# A nanobody against a DUF2969 protein

The target is a DUF2969 domain-containing protein from Furfurilactobacillus.

Target sequence: MAKKDKTIPVTIDDVTVGDKTVAQITVNKQVIGQIEEQEADKKYLATLNDGQKFIAKSQEAALQAVLADYNLHG

Starting nanobody, numbered sequentially rather than by an antibody scheme: QVQLVESGGGLVQPGGSLRLSCAASGSVASLAIVGWYRQAPGEQRESVASMTRGGELLYADSVKGRFTISRDNAKNTVALQMNSLKPEDTAVYYCHALERMPGGYLLYWGQGTQVTVSS

In silico complex, binder last:
């Protein structure tokens, strides 16, 4: 068994990349993706662990895509 | 601490149906994301279906059109209706939830329920 805990923190940290601030998503101390709010239309750009992009209408939907791409182990 | 308890797994023939249920110790309505993952023998866990608090749905391509996730806030449960089951759907299915916390979220999951699709 790799882990015994039934909970894992998912942390969101704002980081600056160039002139932009993005929300960096971390699980098991590993960055698994990021979310950038689009200024013009209030959409959210999720960048997944494999580099794929997904546009969502909310931060939670963007997070949903990031987590779905990331394989989780309990 | 939130606890998740899965039920409804079992042995079913190809083409059959099962309905999985997940009971939560906390309010399902307040969870940011609820969903299901599965792990087949020798594979890593993979996302099957999830729903945000706002109702956004996401399904794995392999189950789209066959599986339906739903949330019953009154009964505090999350369900996965699985139709047209195939042998490749054989796996342990885990309910999971994301609870909003300062600085992020806590991801919870249960012990899992076995689904076996075989003649």
């Amino acid at each position: 068994m790799a882990k015994k805990d039934k909970t894992i923190p998912v942390t969101i940290d704002d980081v600056t990349v160039g002139d932009k601030t993005v929300a960096q998503i971390t699980v098991n101390k590993q960055v698994i993706g990021q979310i950038e709010e689009q200024e013009a239309d209030k959409k959210y750009l999720a960048t997944l662990n494999d580099g794929q992009k997904f546009i969502a209408k909310s931060q939670e939907a963007a997070l949903q895509a990031v987590l779905a791409d990331y394989n989780l182990h309990g | 601490q939130v606890q998740l308890v899965e039920s409804g797994g079992g042995l079913v023939q190809p083409g059959g149906s099962l309905r999985l249920s997940c009971a939560a110790s906390g309010s399902v309505a307040s969870l940011a994301i609820v969903g299901w993952y599965r792990q087949a023998p020798g594979e890593q866990r993979e996302s099957v279906a999830s729903m945000t608090r706002g109702g956004e749905l996401l399904y794995a391509d392999s189950v789209k059109g066959r599986f339906t996730i739903s949330r019953d806030n009154a009964k505090n449960t999350v369900a996965l209706q699985m139709n047209s089951l195939k042998p490749e759907d054989t796996a342990v299915y885990y309910c999971h939830a994301l609870e909003r916390m300062p600085g992020g979220y806590l991801l919870y999951w249960g012990q899992g329920t076995q689904v076996t699709v075989s003649s």

Every structure and every effect on binding described here is a computed prediction, not a measurement.

## The CDRs against strand and helix

We begin with Ala32Asn + Leu58Thr + Tyr105Arg. Ala32 in CDR1 touches the target's Glu60, and Leu58 in CDR2 its Gln64. Tyr105 in CDR3 makes a backbone hydrogen bond to target Val10 and lies against Ile12 and Leu63. The design is predicted to bind far worse, with no reliable placement on the target. A charge beside those greasy residues may be costly, but we cannot separate the three changes.

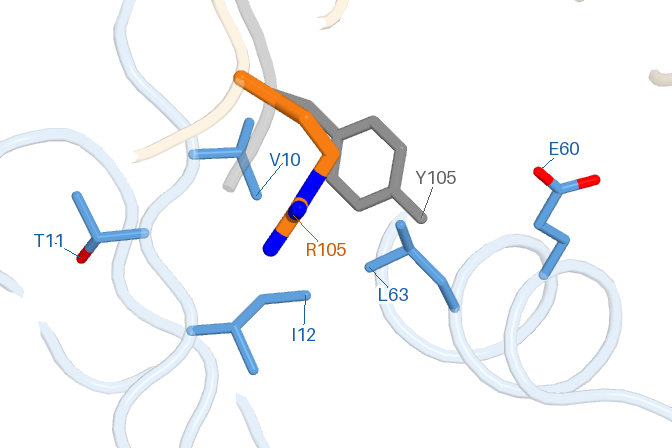
Tyr105Arg, overlaid on the starting pose, with the old side chain gray, the new one orange, and target Val10, Ile12 and Leu63 among the blue residues. The close-ups each come from a single predicted structure, whose polar contacts are dashed; only those that persist from model to model count as bonds in the text.

Back on the starting sequence, take Leu57Gln, at a CDR2 residue that only grazes target Gln64. Predicted affinity is essentially unchanged, so the baseline stays. Glutamine grazes the same residue, suggesting that this side chain contributes little.

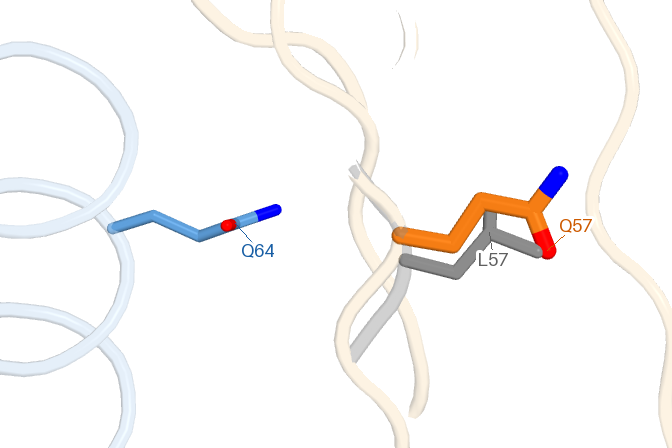
Leu57Gln beside target Gln64.

Next comes Ile33Phe + Leu57Asn + Leu107Trp. Ile33 in CDR1 rests on the target's helix at Leu63 and Gln64, and Leu57 is peripheral. Leu107 in CDR3 pairs backbones with target Ile8 and touches Leu72. This design comes out behind in the prediction. Tryptophan reaches target Ile8, Val10, Leu67, Tyr70 and Asn71, but the pose shifts. Phe33 misses Leu63, and the binder's Ser50 loses its backbone hydrogen bond with Gln64. The larger rings may gain local contact at the expense of the overall fit.

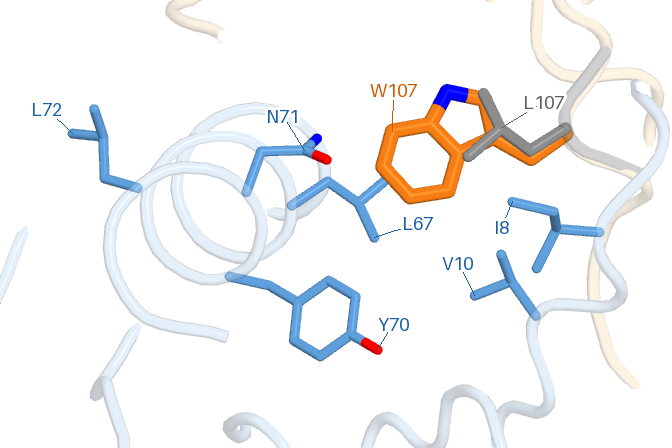
Leu107Trp with target Ile8, Val10, Leu67, Tyr70, Asn71 and Leu72.

In Leu58Arg + Leu106Phe + Leu107Gly, three leucines are replaced, whose side chains meet target Gln64, Pro9 and Leu72 respectively. The result is a poorer predicted binder. Arg58 adds contact with target Ala65, Phe106 touches Thr7 instead of Pro9, and Gly107 keeps only its backbone bond. Lost hydrophobic contact along CDR3 is a plausible cause.

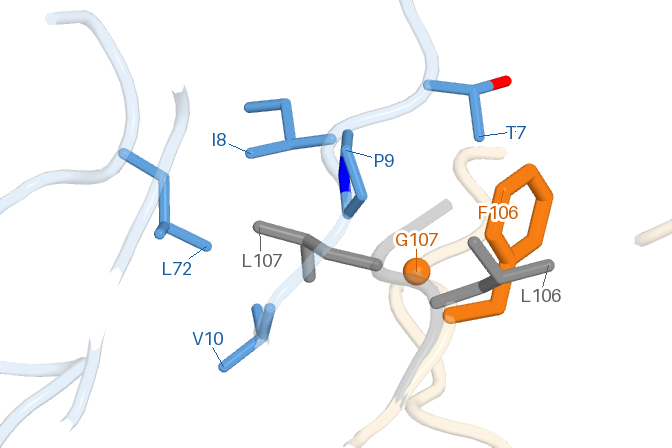
Leu107Gly and Leu106Phe near target Thr7, Ile8, Pro9 and Leu72.

Thr52His + Arg53Gln + Leu58Tyr lies entirely in CDR2. Thr52 contacts target Glu60 and Gln64, Arg53 brushes Glu60, and Leu58 leans on Gln64. Predicted affinity decreases sharply, and the model finds no convincing complex. Two new rings may crowd the helix, though without a trustworthy structure that is a guess.

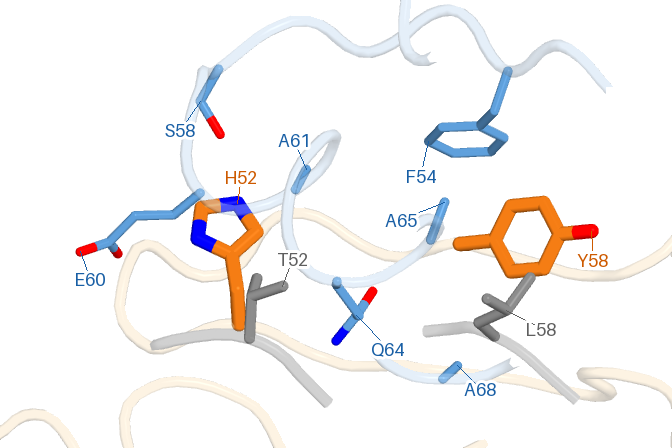
Thr52His and Leu58Tyr near target Glu60, Ala61, Gln64 and Ala68.

## Around Glu60 and the rim of the site

Now consider Ala32Pro alone, at the CDR1 position touching target Glu60. It is predicted to bind more tightly and becomes the baseline. Proline keeps that contact, while elsewhere the binder's Leu106 picks up target Thr7 and its Gln44 leaves Asn71. Since proline restricts the backbone, it may hold CDR1 in a shape that suits the helix.

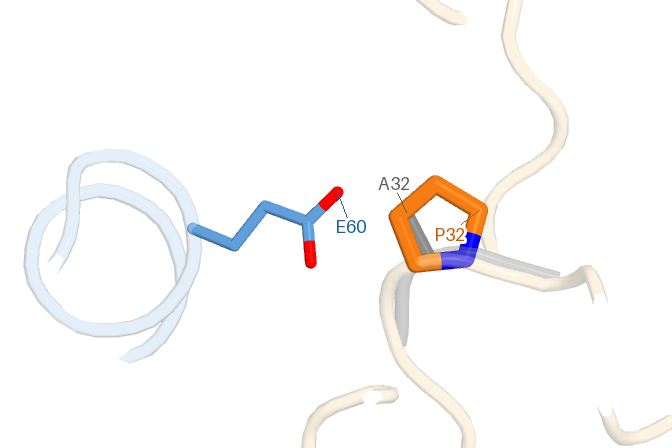
Ala32Pro next to target Glu60.

With Pro32 in place, we test Arg53Tyr + Tyr105Phe + Tyr108Val. In this baseline Arg53 forms a salt bridge with target Glu60. Tyr105 covers Ile12 and Leu63, and Tyr108 in CDR3 touches Thr7. The design is predicted to bind more weakly. Phe105 and Val108 preserve their predecessors' contacts, but Tyr53 hardly reaches Glu60, and neighboring contacts with the helix rearrange. The missing charge pair is the likeliest explanation, although it is not tested alone.

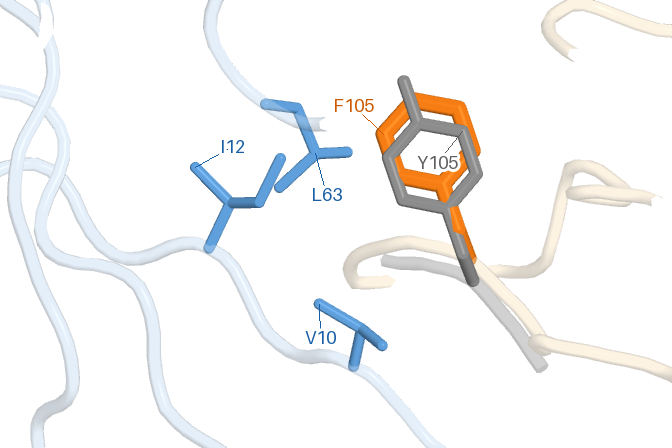
Tyr105Phe with target Val10, Ile12 and Leu63.

Arg53Ser + Glu56Met + Leu58Lys alters the salt-bridging arginine, the leucine on target Gln64, and Glu56, which touches Ala61 and shares a backbone hydrogen bond with Gln64. This one falls far behind in the prediction, with no dependable binding position. Perhaps CDR2 cannot spare so much of its fit to the helix at once.

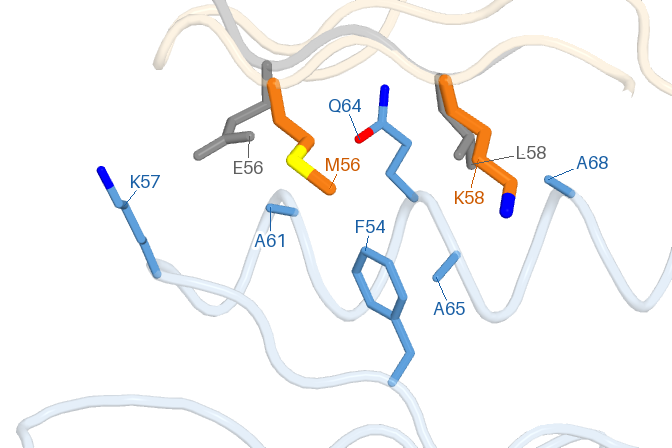
Glu56Met and Leu58Lys, overlaid on the baseline pose, near target Lys57, Ala61, Gln64 and Ala65.

We turn to Leu57Ile + Pro102Arg + Tyr108Gln. Leu57 skims target Gln64, Pro102 in CDR3 has no lasting contact, and Tyr108 lies on Thr7. Predicted affinity increases, and all three changes join Pro32 in the baseline. Each new residue touches much what the old one did. The binder's Arg53 adds close contact with Glu60, while its Gly103 loses a backbone bond to Ile12. These contacts do not clearly explain the gain, and no single change can claim it.

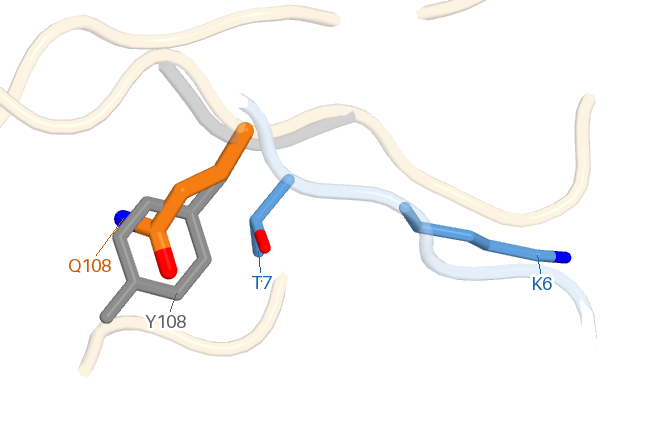
Tyr108Gln beside target Lys6 and Thr7.

From that baseline comes Pro32His + Leu58Tyr + Gly103Gln. Pro32 meets target Glu60, Leu58 meets Gln64, and Gly103 in CDR3 sits loosely by Thr11 and Ile12. The design is predicted to bind worse. His32 hydrogen-bonds to Glu60 and Tyr58 reaches Ala68, but Gln103 makes no steady contact. The binder's Tyr105 also slips off Leu63, and its Leu106 off Pro9. New hydrogen bonds apparently fail to repay the lost proline and hydrophobic contacts.

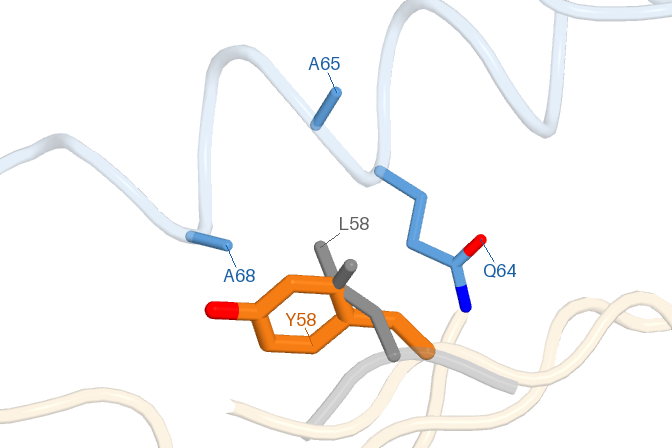
Leu58Tyr with target Gln64, Ala65 and Ala68.

## The Leu63 patch and the neighboring strand

Ile33Lys + Ser50Asn + Gly104Tyr involves all three CDRs. Ile33 sits on target Leu63 and Gln64, Ser50 hydrogen-bonds to Gln64, and Gly104 lightly touches Val10, Thr11 and Ile12. We get a much poorer predicted binder, whose position on the target is uncertain. Lysine could be hard to bury against Leu63, and the other two residues may lack room.

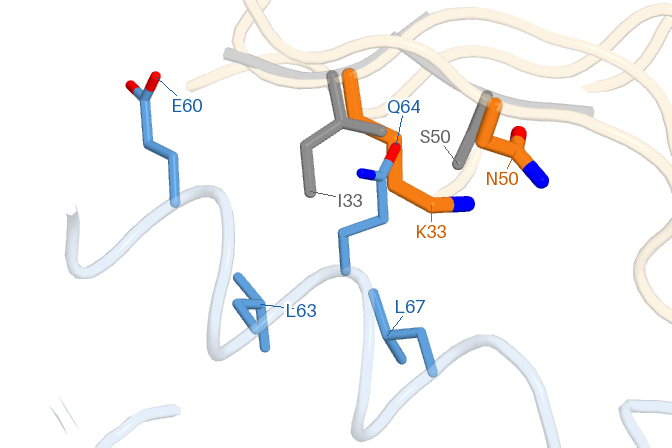
Ile33Lys and Ser50Asn near target Glu60, Leu63, Gln64 and Leu67.

Then we have Thr52Arg + Tyr105Arg + Leu107Asn. Thr52 now contacts target Ala61 and Gln64. Tyr105 and Leu107 both pair with the target's strand, resting their side chains on Ile12 and Leu63, and on Ile8, respectively. The design is predicted to bind far more weakly, and no credible complex emerges. As in the first design, Arg105 accompanies a steep drop, consistent with a preference for nonpolar contact here, but again it has company.

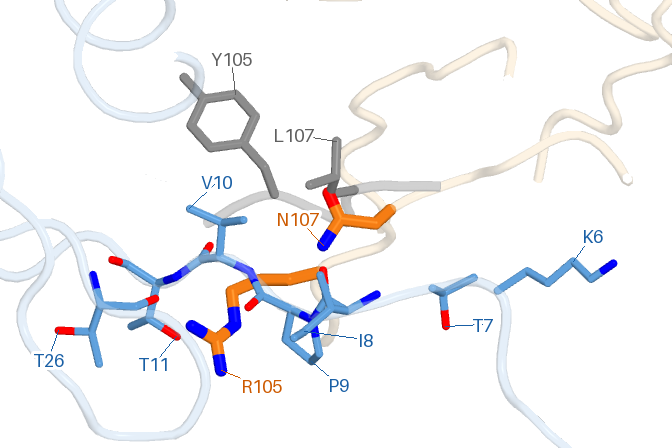
Tyr105Arg and Leu107Asn, overlaid on the baseline pose, along target Lys6 through Thr11.

Leu98Ile only moves a methyl group, on a CDR3 residue touching target Leu63 and Leu67. It comes out behind in the prediction. Isoleucine keeps Leu67 but loses Leu63, and the binder's Trp109 loses Thr7. Branching nearer the backbone seems to fit this patch less well, despite similar hydrophobicity.

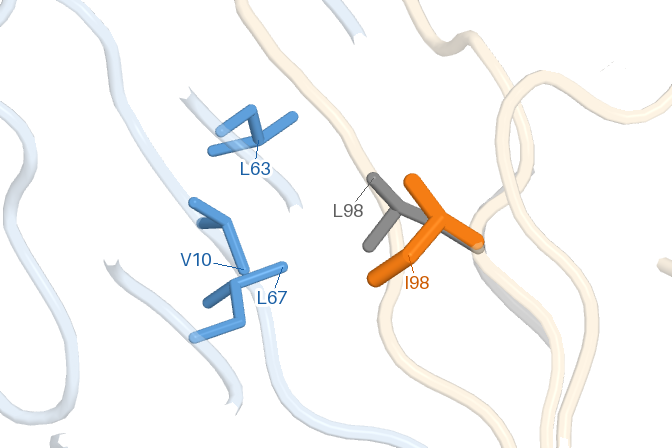
Leu98Ile with target Val10, Leu63 and Leu67.

Leu58Gly removes the side chain lying against target Gln64. Predicted affinity decreases. Glycine scarcely reaches Gln64, and the binder's Arg53 sits less closely on Glu60. Leucine probably supplies useful cover for the helix. Size alone may not suffice, since the designs with arginine, lysine or tyrosine here also trail, albeit alongside other changes.

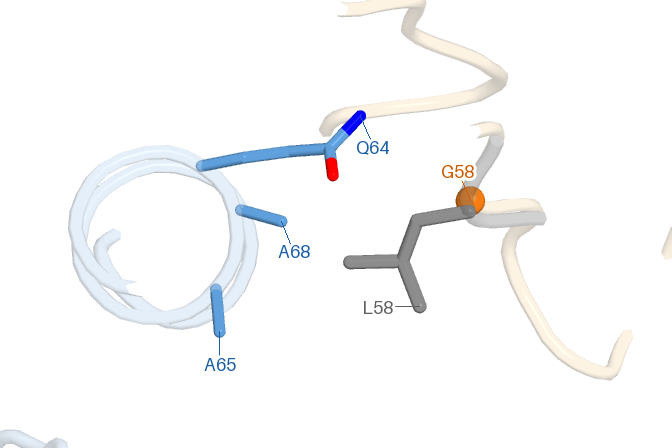
Leu58Gly near target Gln64, Ala65 and Ala68.

Gly104Glu adds an acidic side chain where CDR3 passes lightly over target Val10, Thr11 and Ile12. The model predicts worse binding. Glutamate finds no steady partner. Although the binder's Gln108 gains a hydrogen bond to Thr7, its Tyr105 trades Leu63 for Val10, and its Leu107 loses side-chain contact with Ile8. Glycine's small size or flexibility may help seat these neighbors.

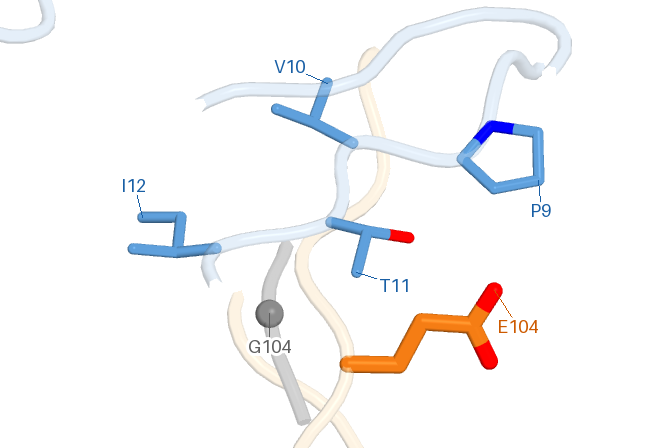
Gly104Glu beside target Pro9, Val10, Thr11 and Ile12.

Tyr105Ser replaces the ring that spans target Ile12 and Leu63. This is a poorer predicted binder. Serine retains the backbone bond to Val10 but reaches neither residue, and the binder's Leu107 no longer nestles against Ile8. Strand pairing thus seems to need hydrophobic support at 105, which fits phenylalanine keeping these contacts and both arginine designs faring poorly.

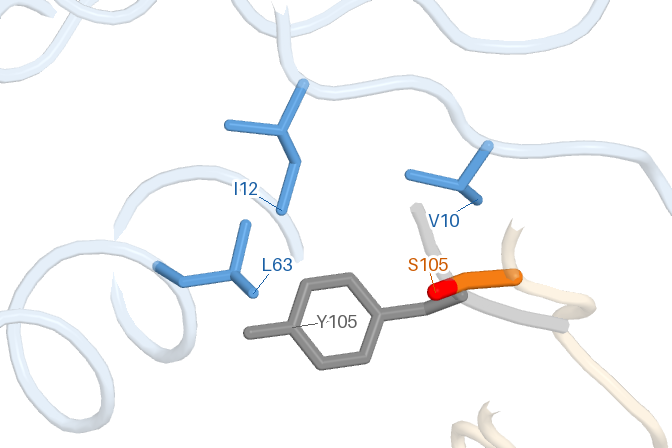
Tyr105Ser with target Val10, Ile12 and Leu63.

Pro32Ala + Leu106Asp + Gln108Tyr restores two starting residues and introduces an acid. Pro32 touches target Glu60, Leu106 touches Thr7 and Pro9, and Gln108 touches Thr7. The design is predicted to bind much worse. Ala32 and Arg53 both loosen against Glu60, Asp106 misses Pro9, and Tyr108 stays on Thr7. Giving up the proline probably contributes, given its earlier effect alone, and aspartate is a poor chemical match for the nonpolar ring of Pro9.

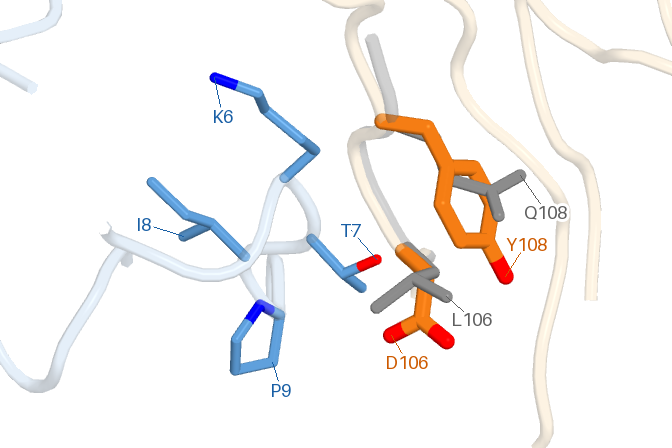
Leu106Asp and Gln108Tyr along target Lys6, Thr7, Ile8 and Pro9.

## What this target wants

The best design carries Ala32Pro + Leu57Ile + Pro102Arg + Tyr108Gln. It is predicted to bind far better than the start, with moderate confidence in the modelled interface.

Final sequence: QVQLVESGGGLVQPGGSLRLSCAASGSVASLPIVGWYRQAPGEQRESVASMTRGGEILYADSVKGRFTISRDNAKNTVALQMNSLKPEDTAVYYCHALERMRGGYLLQWGQGTQVTVSS

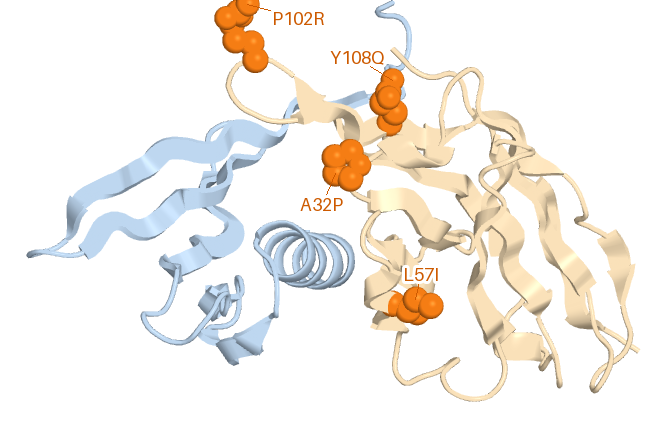
The final complex, with the target pale blue, the binder pale orange and the changed side chains as orange spheres.

The predictions favor a binder that grips strand and helix together. Along the strand, the binder's Tyr105, Leu107 and Trp109 pair backbones with target Val10, Ile8 and Lys6. Side chains reinforce that pairing, with an aromatic ring at 105 over Ile12 and Leu63, leucine at 106 on Pro9, and leucine at 107 on Ile8. Glycine at 104 appears to help them settle.

On the helix, the predictions favor the binder's Ile33 and Leu98 against target Leu63, and Pro32 and a positive Arg53 at Glu60. Around target Gln64, they favor keeping the binder's compact Ser50 and Thr52, its hydrogen-bonding Glu56 and its nonpolar Leu58. Positions 57, 102 and 108, at the rim, appear to offer more freedom.

The single changes argue against shrinking Leu58 or Tyr105, swapping Leu98 for isoleucine, or putting an acid at 104. The combined changes suggest, less firmly, avoiding charges on the hydrophobic patch, loss of the salt bridge, and bulky residues that add contacts while disturbing the existing fit.